# Antibody variants against a Bifidobacterium DUF86 protein

The target was a DUF86 domain-containing protein from Bifidobacterium.

Target sequence: MKTTEKDVLHIVAIVRALHDAQRFLGGLSSEEFAENDEKQNAVAMAIARAGEHVKKLSKEFRESDSGVPWRGVSGMRDWIAHDYDGLDFDRLYYAVTHEVPQVLTTLQPYVEKQARVRLTKKDPFDVPRI

Starting antibody Fv, with heavy (HC) and light (LC) chains each numbered sequentially: VH: QVQLQESGPGLVKPSETLSLTCTVSGFDVRKLSSHWVRQAPGKGLEWLGVINQRGKPNYNTPFTSRLTISVDTSKNQFSLKLSSVTAADTAVYYCARQLLIELDHWGQGTLVTVSS VL: EIVLTQSPDFQSVTPKEKVTITCRASQSVYDYLHWYQQKPDQSPKLLIKHATTLESGIPSRFSGSGSGTDFTLTINSLEAEDAATYYCQQSKDIPVTFGQGTKLEIK

In silico complex, binder last:
């Protein structure tokens, strides 16, 4: 898989946002998540942040790895931005618990190779600019 | 115990409105998405639409002009209205609960016949 | 709209034999594919969720496999009570769609 330097910075931001989504969900069951508006909002926002960065990945990168379910994360961002009241929170729960782990596993090598570059606080992409 | 039960008239005249109610127990209709599916005699399953946890419906494209799905949270019910019916709308109508992304519980179904 | 095509439409099978039913999606549905059993005059019953997960209370002779576009329902050692129509269903996109069904009969 070929990646640009810019793609790697977006990948790091995606990984951080997806880890945030998992952390905010915590150990909640789907029923517990459906009853918790604060958790729903926190998880939705983390996924929206990830999906925004997915949209900024180069077309070449997105298309070179057909094993990554980019459309799940990007599709959720579109729902959140355009029709939050129509968002399916059970499907959001499923995405975080079943799809996000696969995305993180696929993206891990890119994050590991680039982790050393971000040791300085002056790197404009060291912490995602959200 | 999760249960869904369809109710409504079994016979509807052409051009009139088909109206069904699904009464649910064992879960709160506000917490999960609820679906309507139908099956014409001897035919396959046809998805009609869904109403989500916020009361927002989504309809299958052929039905967007004729179909209304709504929820009554005080009675723990959701409903279907299909206007301008024809013989092609004769079917068994099912309500179903969505758990996560699958339809895990279905009502028993009710036959609605559209006939003069 | 995602079209689900099942194969075969109909199959007559001897008890104790293995049965394989396939479902092909017109585009990837990832693992958002579910299998239902419908016996005559009954409502559909969920068998397999998320492509491969057996629903609670369903006999272990049922299994599902596949991801993406190609999916299989397998019944190992068919029982007489398995005579039914089987449907696949995707929940990746609105509208939700079903396969056309596969009717199993016991010889």
């Amino acid at each position: 898989m070929k990646t640009t330097e810019k793609d790697v910075l977006h990948i790091v931001a995606i990984v951080r946002a997806l880890h945030d989504a998992q952390r905010f969900l915590g150990g909640l069951s789907s029923e517990e998540f459906a009853e918790n508006d604060e958790k729903q909002n926190a998880v939705a926002m983390a996924i929206a942040r990830a999906g925004e960065h997915v949209k900024k990945l180069s077309k070449e990168f997105r298309e070179s790895d057909s094993g990554v379910p980019w459309r799940g994360v990007s599709g959720m961002r579109d729902w959140i931005a355009h029709d939050y009241d129509g968002l399916d929170f059970d499907r959001l729960y499923y995405a975080v618990t079943h799809e996000v782990p696969q995305v993180l596993t696929t993206l891990q090598p890119y994050v590991e190779k680039q982790a050393r570059v971000r040791l300085t606080k002056k790197d404009p992409f060291d912490v995602p600019r959200i | 115990q999760v249960q869904l039960q369809e109710s409504g008239p079994g016979l509807v005249k052409p051009s009139e409105t088909l109206s069904l109610t699904c009464t649910v127990s064992g879960f709160d209709v506000r917490k999960l998405s609820s679906h309507w599916v139908r099956q014409a005699p001897g035919k396959g399953l046809e998805w009609l639409g869904v109403i989500n946890q916020r009361g927002k419906p989504n309809y299958n494209t052929p039905f967007t002009s004729r179909l209304t799905i709504s929820v009554d949270t005080s009675k723990n019910q959701f409903s279907l209205k299909l206007s301008s019916v024809t013989a092609a709308d004769t079917a068994v109508y099912y309500c179903a609960r969505q758990l996560l992304i699958e339809l895990d519980h279905w009502g028993q179904g009710t036959l609605v016949t559209v006939s003069s | 709209e995602i079209v689900l095509t099942q194969s075969p439409d109909f199959q007559s099978v001897t008890p104790k034999e293995k049965v394989t039913i396939t479902c092909r999606a017109s585009q990837s549905v990832y693992d958002y594919l579910h299998w239902y059993q419908q016996k005559p005059d009954q409502s559909p019953k969920l068998l397999i969720k998320h492509a491969t997960t057996l629903e609670s209370g369903i006999p272990s002779r049922f299994s599902g496999s596949g991801s993406g576009t190609d999916f299989t329902l397998t019944i190992n050692s068919l029982e007489a009570e398995d005579a039914a129509t089987y449907y696949c269903q995707q929940s990746k996109d609105i509208p939700v769609t079903f396969g056309q069904g596969t009717k199993l009969e016991i010889k």

Every structure and effect reported here was computed, not measured.

## 1. HC Lys31 to Ile

HC Lys31, in CDR-H1, rested against target Glu35. Isoleucine replaced its long, charged side chain with a shorter, hydrophobic one.

The short version for HC Lys31 to Ile: likely much worse binding. The variant could not be placed reliably on the target, so its contacts were unknown. Isoleucine branches right beside the backbone, and this site may need a flexible, unbranched chain to lie along the target's helix. The starting sequence remained the working design.

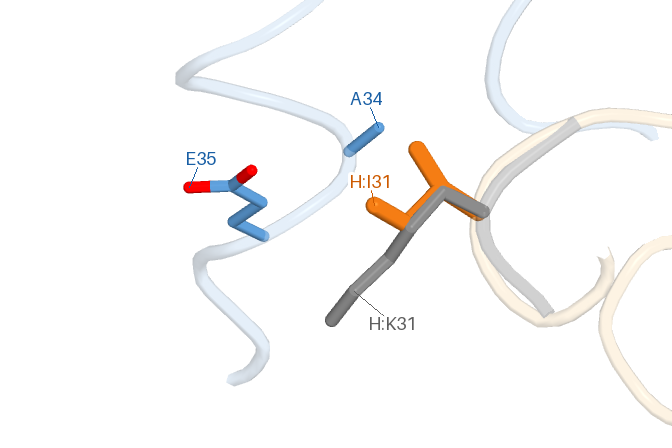
HC Lys31 to Ile, overlaid on the earlier design's pose, with the old side chain in gray, the new one in orange, and target Ala34 and Glu35 in blue. Only one of the repeated predictions is pictured each time, with dashes for its possible hydrogen bonds; the text goes by what most predictions agree on, which may be fewer bonds.

## 2. LC Lys92 to Phe

LC Lys92, in CDR-L3, hydrogen-bonded to target Arg91 through its backbone. The mutation exchanged a positive charge for an aromatic ring.

LC Lys92 to Phe on the target: a probable improvement. The ring settled against target Gly72, although the backbone hydrogen bond was absent from this structure. Glycine leaves room for a flat ring to approach, and removing a positive charge near target Arg71 and Arg91 may also have eased repulsion. LC Phe92 entered the working design.

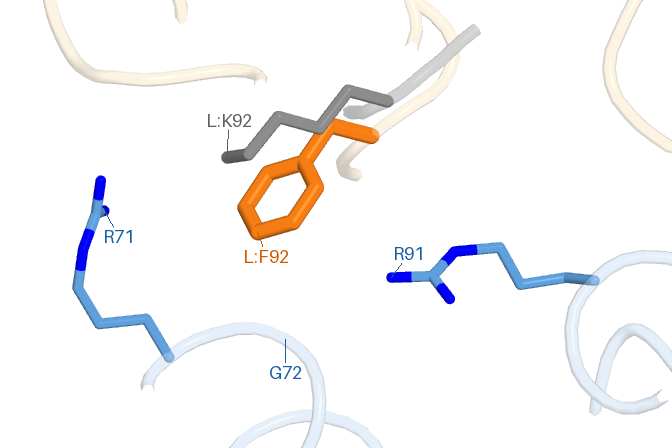
LC Lys92 to Phe, with target Arg71, Gly72 and Arg91.

## 3. LC Ser91 to Pro

LC Ser91, also in CDR-L3, only grazed target Arg91. This variant put proline in its place.

The LC Ser91 to Pro variant was predicted to lose a great deal of affinity, and no dependable bound structure emerged. So faint a contact hardly explained the loss. Proline restricts the backbone and removes its amide hydrogen, so it may have distorted the loop that presented LC Phe92. The working design kept serine.

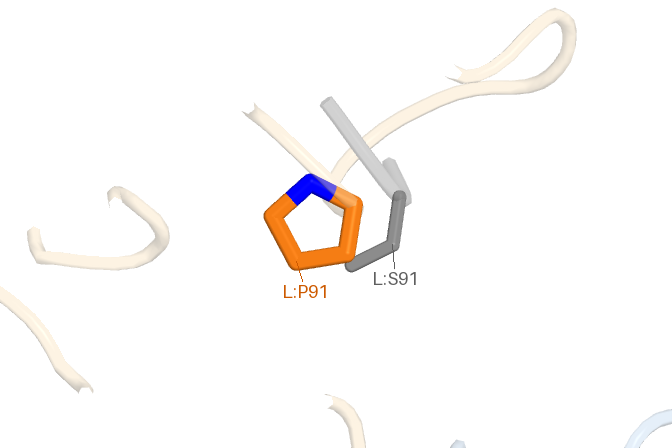
LC Ser91 to Pro, with no target residue near enough to be drawn.

## 4. HC Ile101 to Asn

HC Ile101, in CDR-H3, was nestled against target Arg91 and Tyr94. Asparagine offered a polar amide of roughly similar size.

The HC Ile101 to Asn variant's engagement with the target likely faded sharply. Its position on the target became uncertain. A tyrosine ring and the hydrocarbon stem of an arginine make a good surface for a nonpolar partner, whereas an amide buried there would probably shed water without finding replacement hydrogen bonds. Isoleucine was retained.

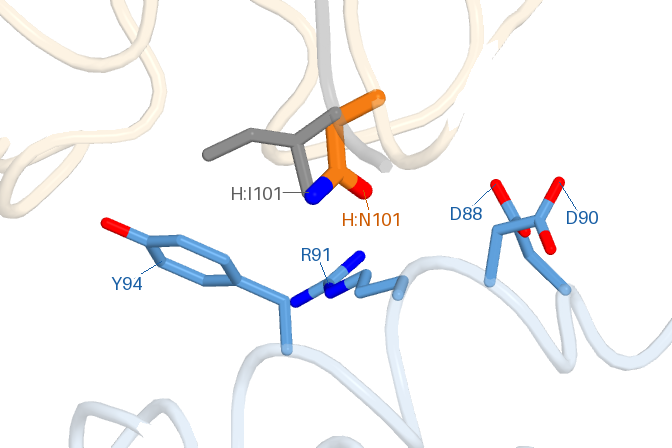
HC Ile101 to Asn, with target Asp88, Asp90, Arg91 and Tyr94.

## 5. HC Arg54 to Trp

In the working design, HC Arg54 of CDR-H2 hydrogen-bonded to target Gln40 and leaned on target Phe89. Tryptophan substituted a broad, rigid, neutral ring system.

In short, HC Arg54 to Trp likely meant far worse binding. There was no trustworthy complex to inspect. With target Asp37 and Asp85 nearby, the site plausibly suited a flexible, positively charged side chain, and tryptophan may have been both too bulky and poorly matched to those acids. Arginine stayed.

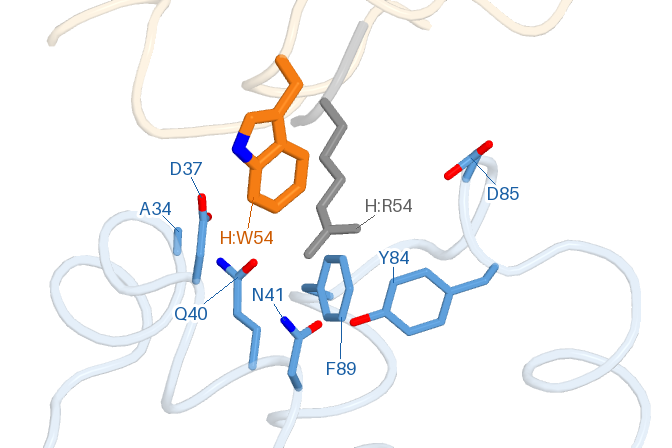
HC Arg54 to Trp, with target residues including Asp37, Gln40, Asp85 and Phe89.

## 6. HC Gln98 to Asn

HC Gln98, in CDR-H3, made a hydrogen bond to target Asp88. Asparagine preserved the amide on a chain one methylene shorter.

HC Gln98 to Asn on the target: a probable impairment, and a large one. The prediction gave no reliable binding arrangement. Since the functional group was unchanged, geometry was the likeliest cause: the shorter chain may have failed to reach target Asp88. Even a conservative mutation can be costly when a hydrogen bond depends on length. This one was set aside.

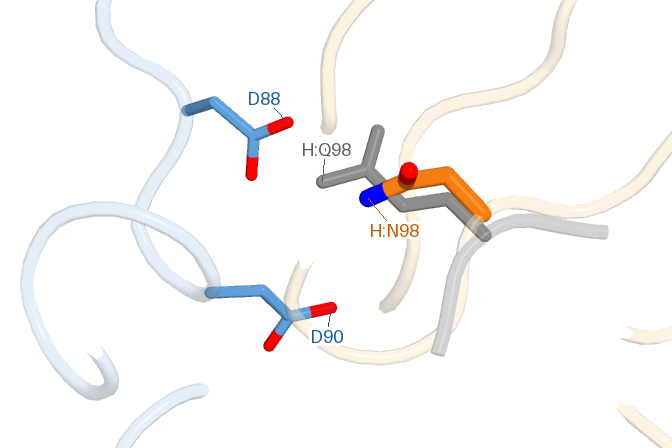
HC Gln98 to Asn, with target Asp88 and Asp90.

## 7. LC Tyr30 to Asn

LC Tyr30, in CDR-L1, lay against Pro69 in a target loop. The mutation traded its large ring for a small amide.

The LC Tyr30 to Asn variant was expected to gain affinity for the target. In place of the proline contact, LC Asn30 formed a hydrogen bond to target Glu99, which LC Tyr32 also engaged. A compact donor facing that carboxylate apparently served better than a ring resting on the loop. The mutation joined LC Phe92 in the working design.

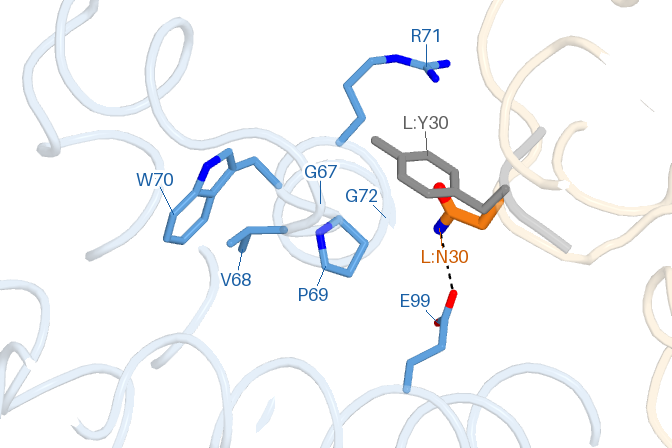
LC Tyr30 to Asn, with target Gly67 through Gly72 and Glu99.

## 8. HC Leu32 to Arg

HC Leu32, in CDR-H1, made only marginal contact with target Asp90. Arginine added length and a positive charge.

The HC Leu32 to Arg variant's engagement with the target likely intensified. HC Arg32 formed salt bridges with target Glu31 and Asp90 and also packed against the latter. Nearby, HC Gln53 gave up its hydrogen bond to target Asp90 and came to rest on target Phe89. A salt bridge from HC Arg54 to target Asp37 was lost, as was a hydrogen bond from HC Asn58 to the backbone of target Gly86.

Pairing a positive charge with this acidic patch presumably outweighed those losses. HC Arg32 was carried forward in the working design.

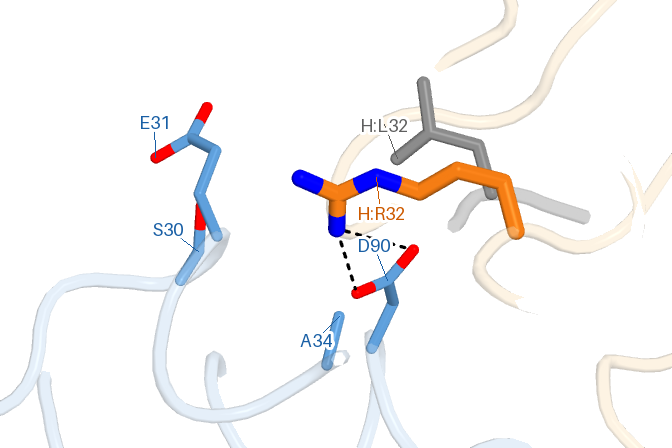
HC Leu32 to Arg, with target Ser30, Glu31, Ala34 and Asp90.

## 9. LC Phe92 to Tyr

By this stage, LC Phe92 lay against target Arg71, and its backbone hydrogen-bonded to target Arg91. Tyrosine added a hydroxyl to the ring.

The short version for LC Phe92 to Tyr: likely no change. The backbone bond survived, but the packing against target Arg71 disappeared, along with the bond between LC Asn30 and target Glu99. The contacts did not explain why these losses cost so little, though either neutral ring seemed acceptable here. The working design kept phenylalanine.

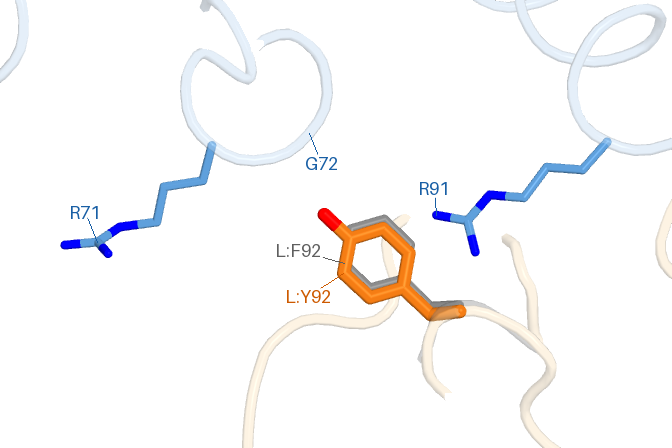
LC Phe92 to Tyr, with target Arg71, Gly72 and Arg91.

## 10. LC Ile94 to Leu

LC Ile94, in CDR-L3, just brushed target Trp79. Leucine moved the side chain's branch point without altering its size.

LC Ile94 to Leu on the target: probably a wash. Leucine made the same glancing contact, suggesting that this position was too loosely packed for the two shapes to matter. Isoleucine remained in place.

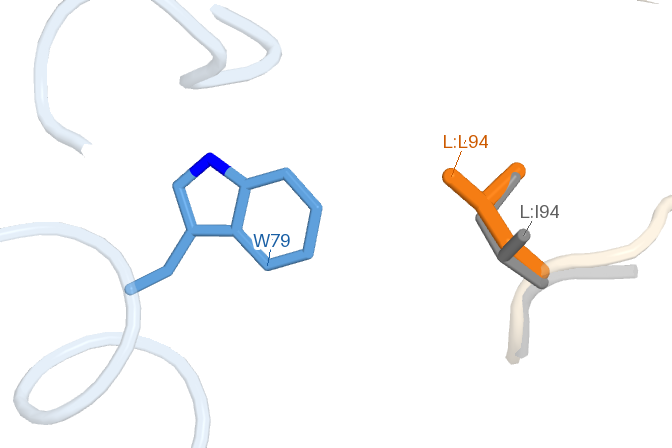
LC Ile94 to Leu, with target Trp79.

## 11. HC Lys31 to Met

HC Lys31 now touched both target Ala34 and Glu35. Methionine offered an unbranched chain without the charge.

The HC Lys31 to Met variant was predicted to keep about the affinity of the working design. Methionine preserved both contacts. Elsewhere, the backbone of HC Leu100 gained a hydrogen bond to target Asp90, while HC Gln53 lost its packing against target Phe89.

Set beside the isoleucine variant, this suggested that shape and flexibility mattered more than charge at this position, although the two mutations were made in different backgrounds. Lysine was retained.

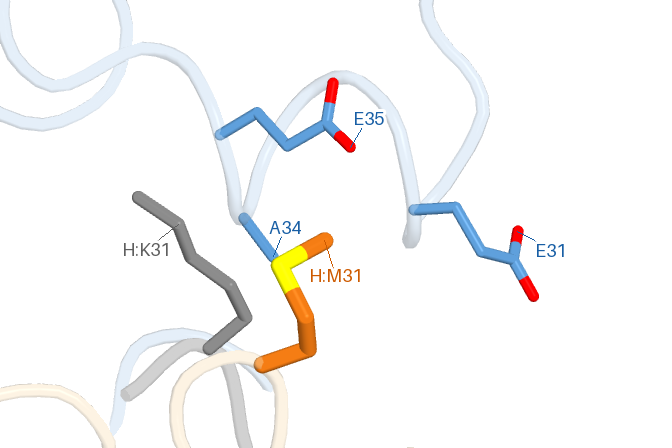
HC Lys31 to Met, with target Glu31, Ala34 and Glu35.

## 12. HC Arg54 to Lys

HC Arg54 still hydrogen-bonded to target Gln40 and lay against target Phe89. Lysine carried the same charge on a smaller end group.

The HC Arg54 to Lys variant's engagement with the target likely remained steady. Lysine kept both interactions and added a salt bridge to target Asp37. HC Lys31 also reached target Glu31, and the HC Leu100 backbone bonded to target Asp90, while HC Arg32 stopped packing against that aspartate.

The contrast with tryptophan supported the inference that this site favored a long, flexible cation. With no clear predicted gain, the working design kept arginine.

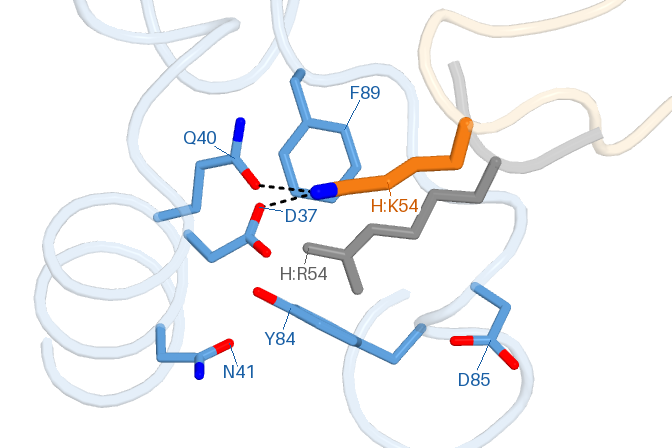
HC Arg54 to Lys, with target residues including Asp37, Gln40 and Phe89.

## 13. LC Ser28 to Gln

LC Ser28, in CDR-L1, used its backbone to hydrogen-bond to target Arg71. Glutamine lengthened the side chain while leaving it polar and neutral.

In short, LC Ser28 to Gln likely left binding about the same. Glutamine only skimmed target Arg71, and LC Phe92 no longer packed against that residue. These contacts with a flexible arginine may therefore have contributed little. Serine stayed.

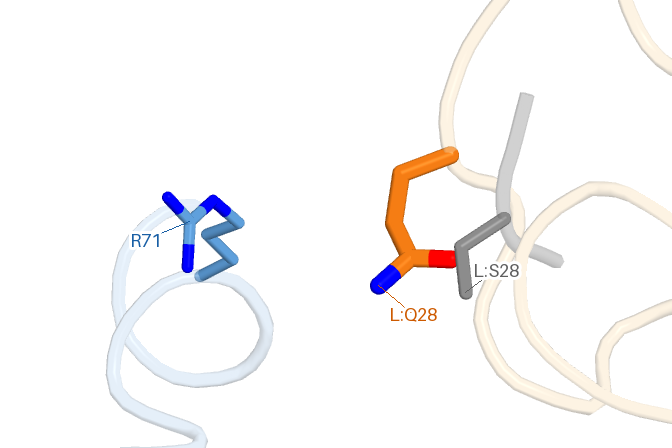
LC Ser28 to Gln, with target Arg71.

## 14. LC Ser28 to Lys

The same LC Ser28, with its backbone bond to target Arg71, was changed to a long, positively charged lysine.

LC Ser28 to Lys on the target: probably no real difference. Lysine found no lasting partner. The variant also lost the packing of HC Asn52 against target Gly86 and of LC Phe92 against target Arg71, plus the bond from LC Asn30 to target Glu99. The contacts did not account for the unchanged outcome, but both mutations at this position were consistent with a side chain facing solvent. The mutation was not adopted.

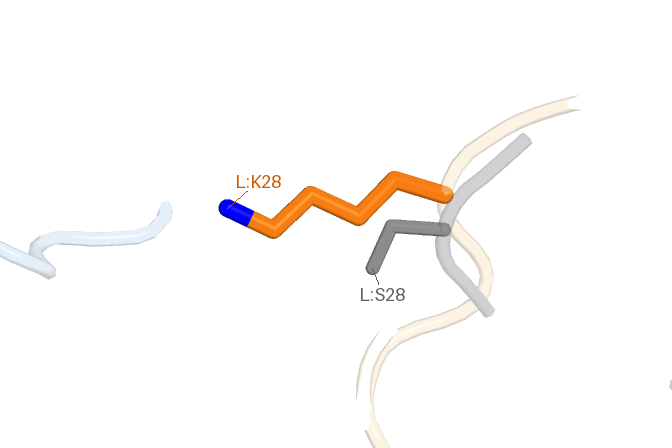
LC Ser28 to Lys, with no target residue near enough to be drawn.

## The best design

The best design overall was variant 8, which combined LC Lys92 to Phe, LC Tyr30 to Asn and HC Leu32 to Arg. It was predicted to bind far better than the start, and its interface was modelled with confidence.

Final sequence: VH: QVQLQESGPGLVKPSETLSLTCTVSGFDVRKRSSHWVRQAPGKGLEWLGVINQRGKPNYNTPFTSRLTISVDTSKNQFSLKLSSVTAADTAVYYCARQLLIELDHWGQGTLVTVSS VL: EIVLTQSPDFQSVTPKEKVTITCRASQSVNDYLHWYQQKPDQSPKLLIKHATTLESGIPSRFSGSGSGTDFTLTINSLEAEDAATYYCQQSFDIPVTFGQGTKLEIK

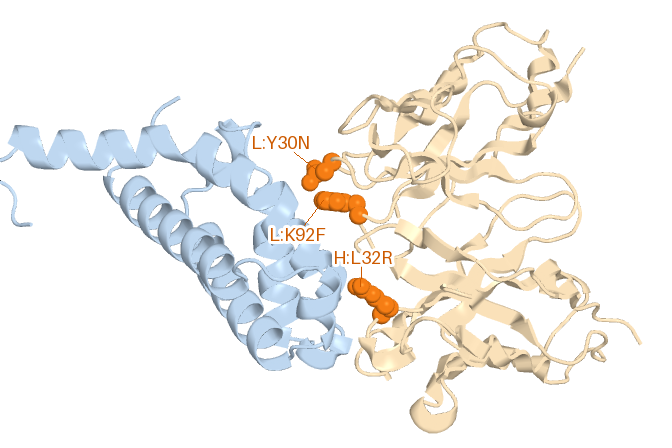
The whole final complex, with the target in pale blue, the binder in pale orange, and side chains that differ from the start as orange spheres.

## What this target wants from a binder

The predictions favored long, positively charged side chains facing the target's acids: HC Arg32 between target Glu31 and Asp90, and Arg or Lys at HC position 54, near target Asp37 and Gln40. HC Lys56 paired similarly with target Asp83, and HC Asn52 bonded to the target backbone from Asp85 to Leu87, though neither was varied.

Around target Tyr94, they favored nonpolar and aromatic packing, supplied by HC Ile101 alongside HC Leu100, LC Tyr32 and LC His50. Amides suited two further sites: the longer HC Gln98 for target Asp88, and the compact LC Asn30 near target Glu99. At LC position 92, close to target Arg71 and Arg91, Phe or Tyr was preferred to lysine. HC position 31 accepted unbranched Lys or Met, while LC positions 28 and 94 tolerated the mutations tried.

The changes to avoid, according to the predictions, were branched isoleucine at HC position 31, bulky tryptophan at HC position 54, a shortened amide at HC position 98, polar asparagine at HC position 101 and proline at LC position 91.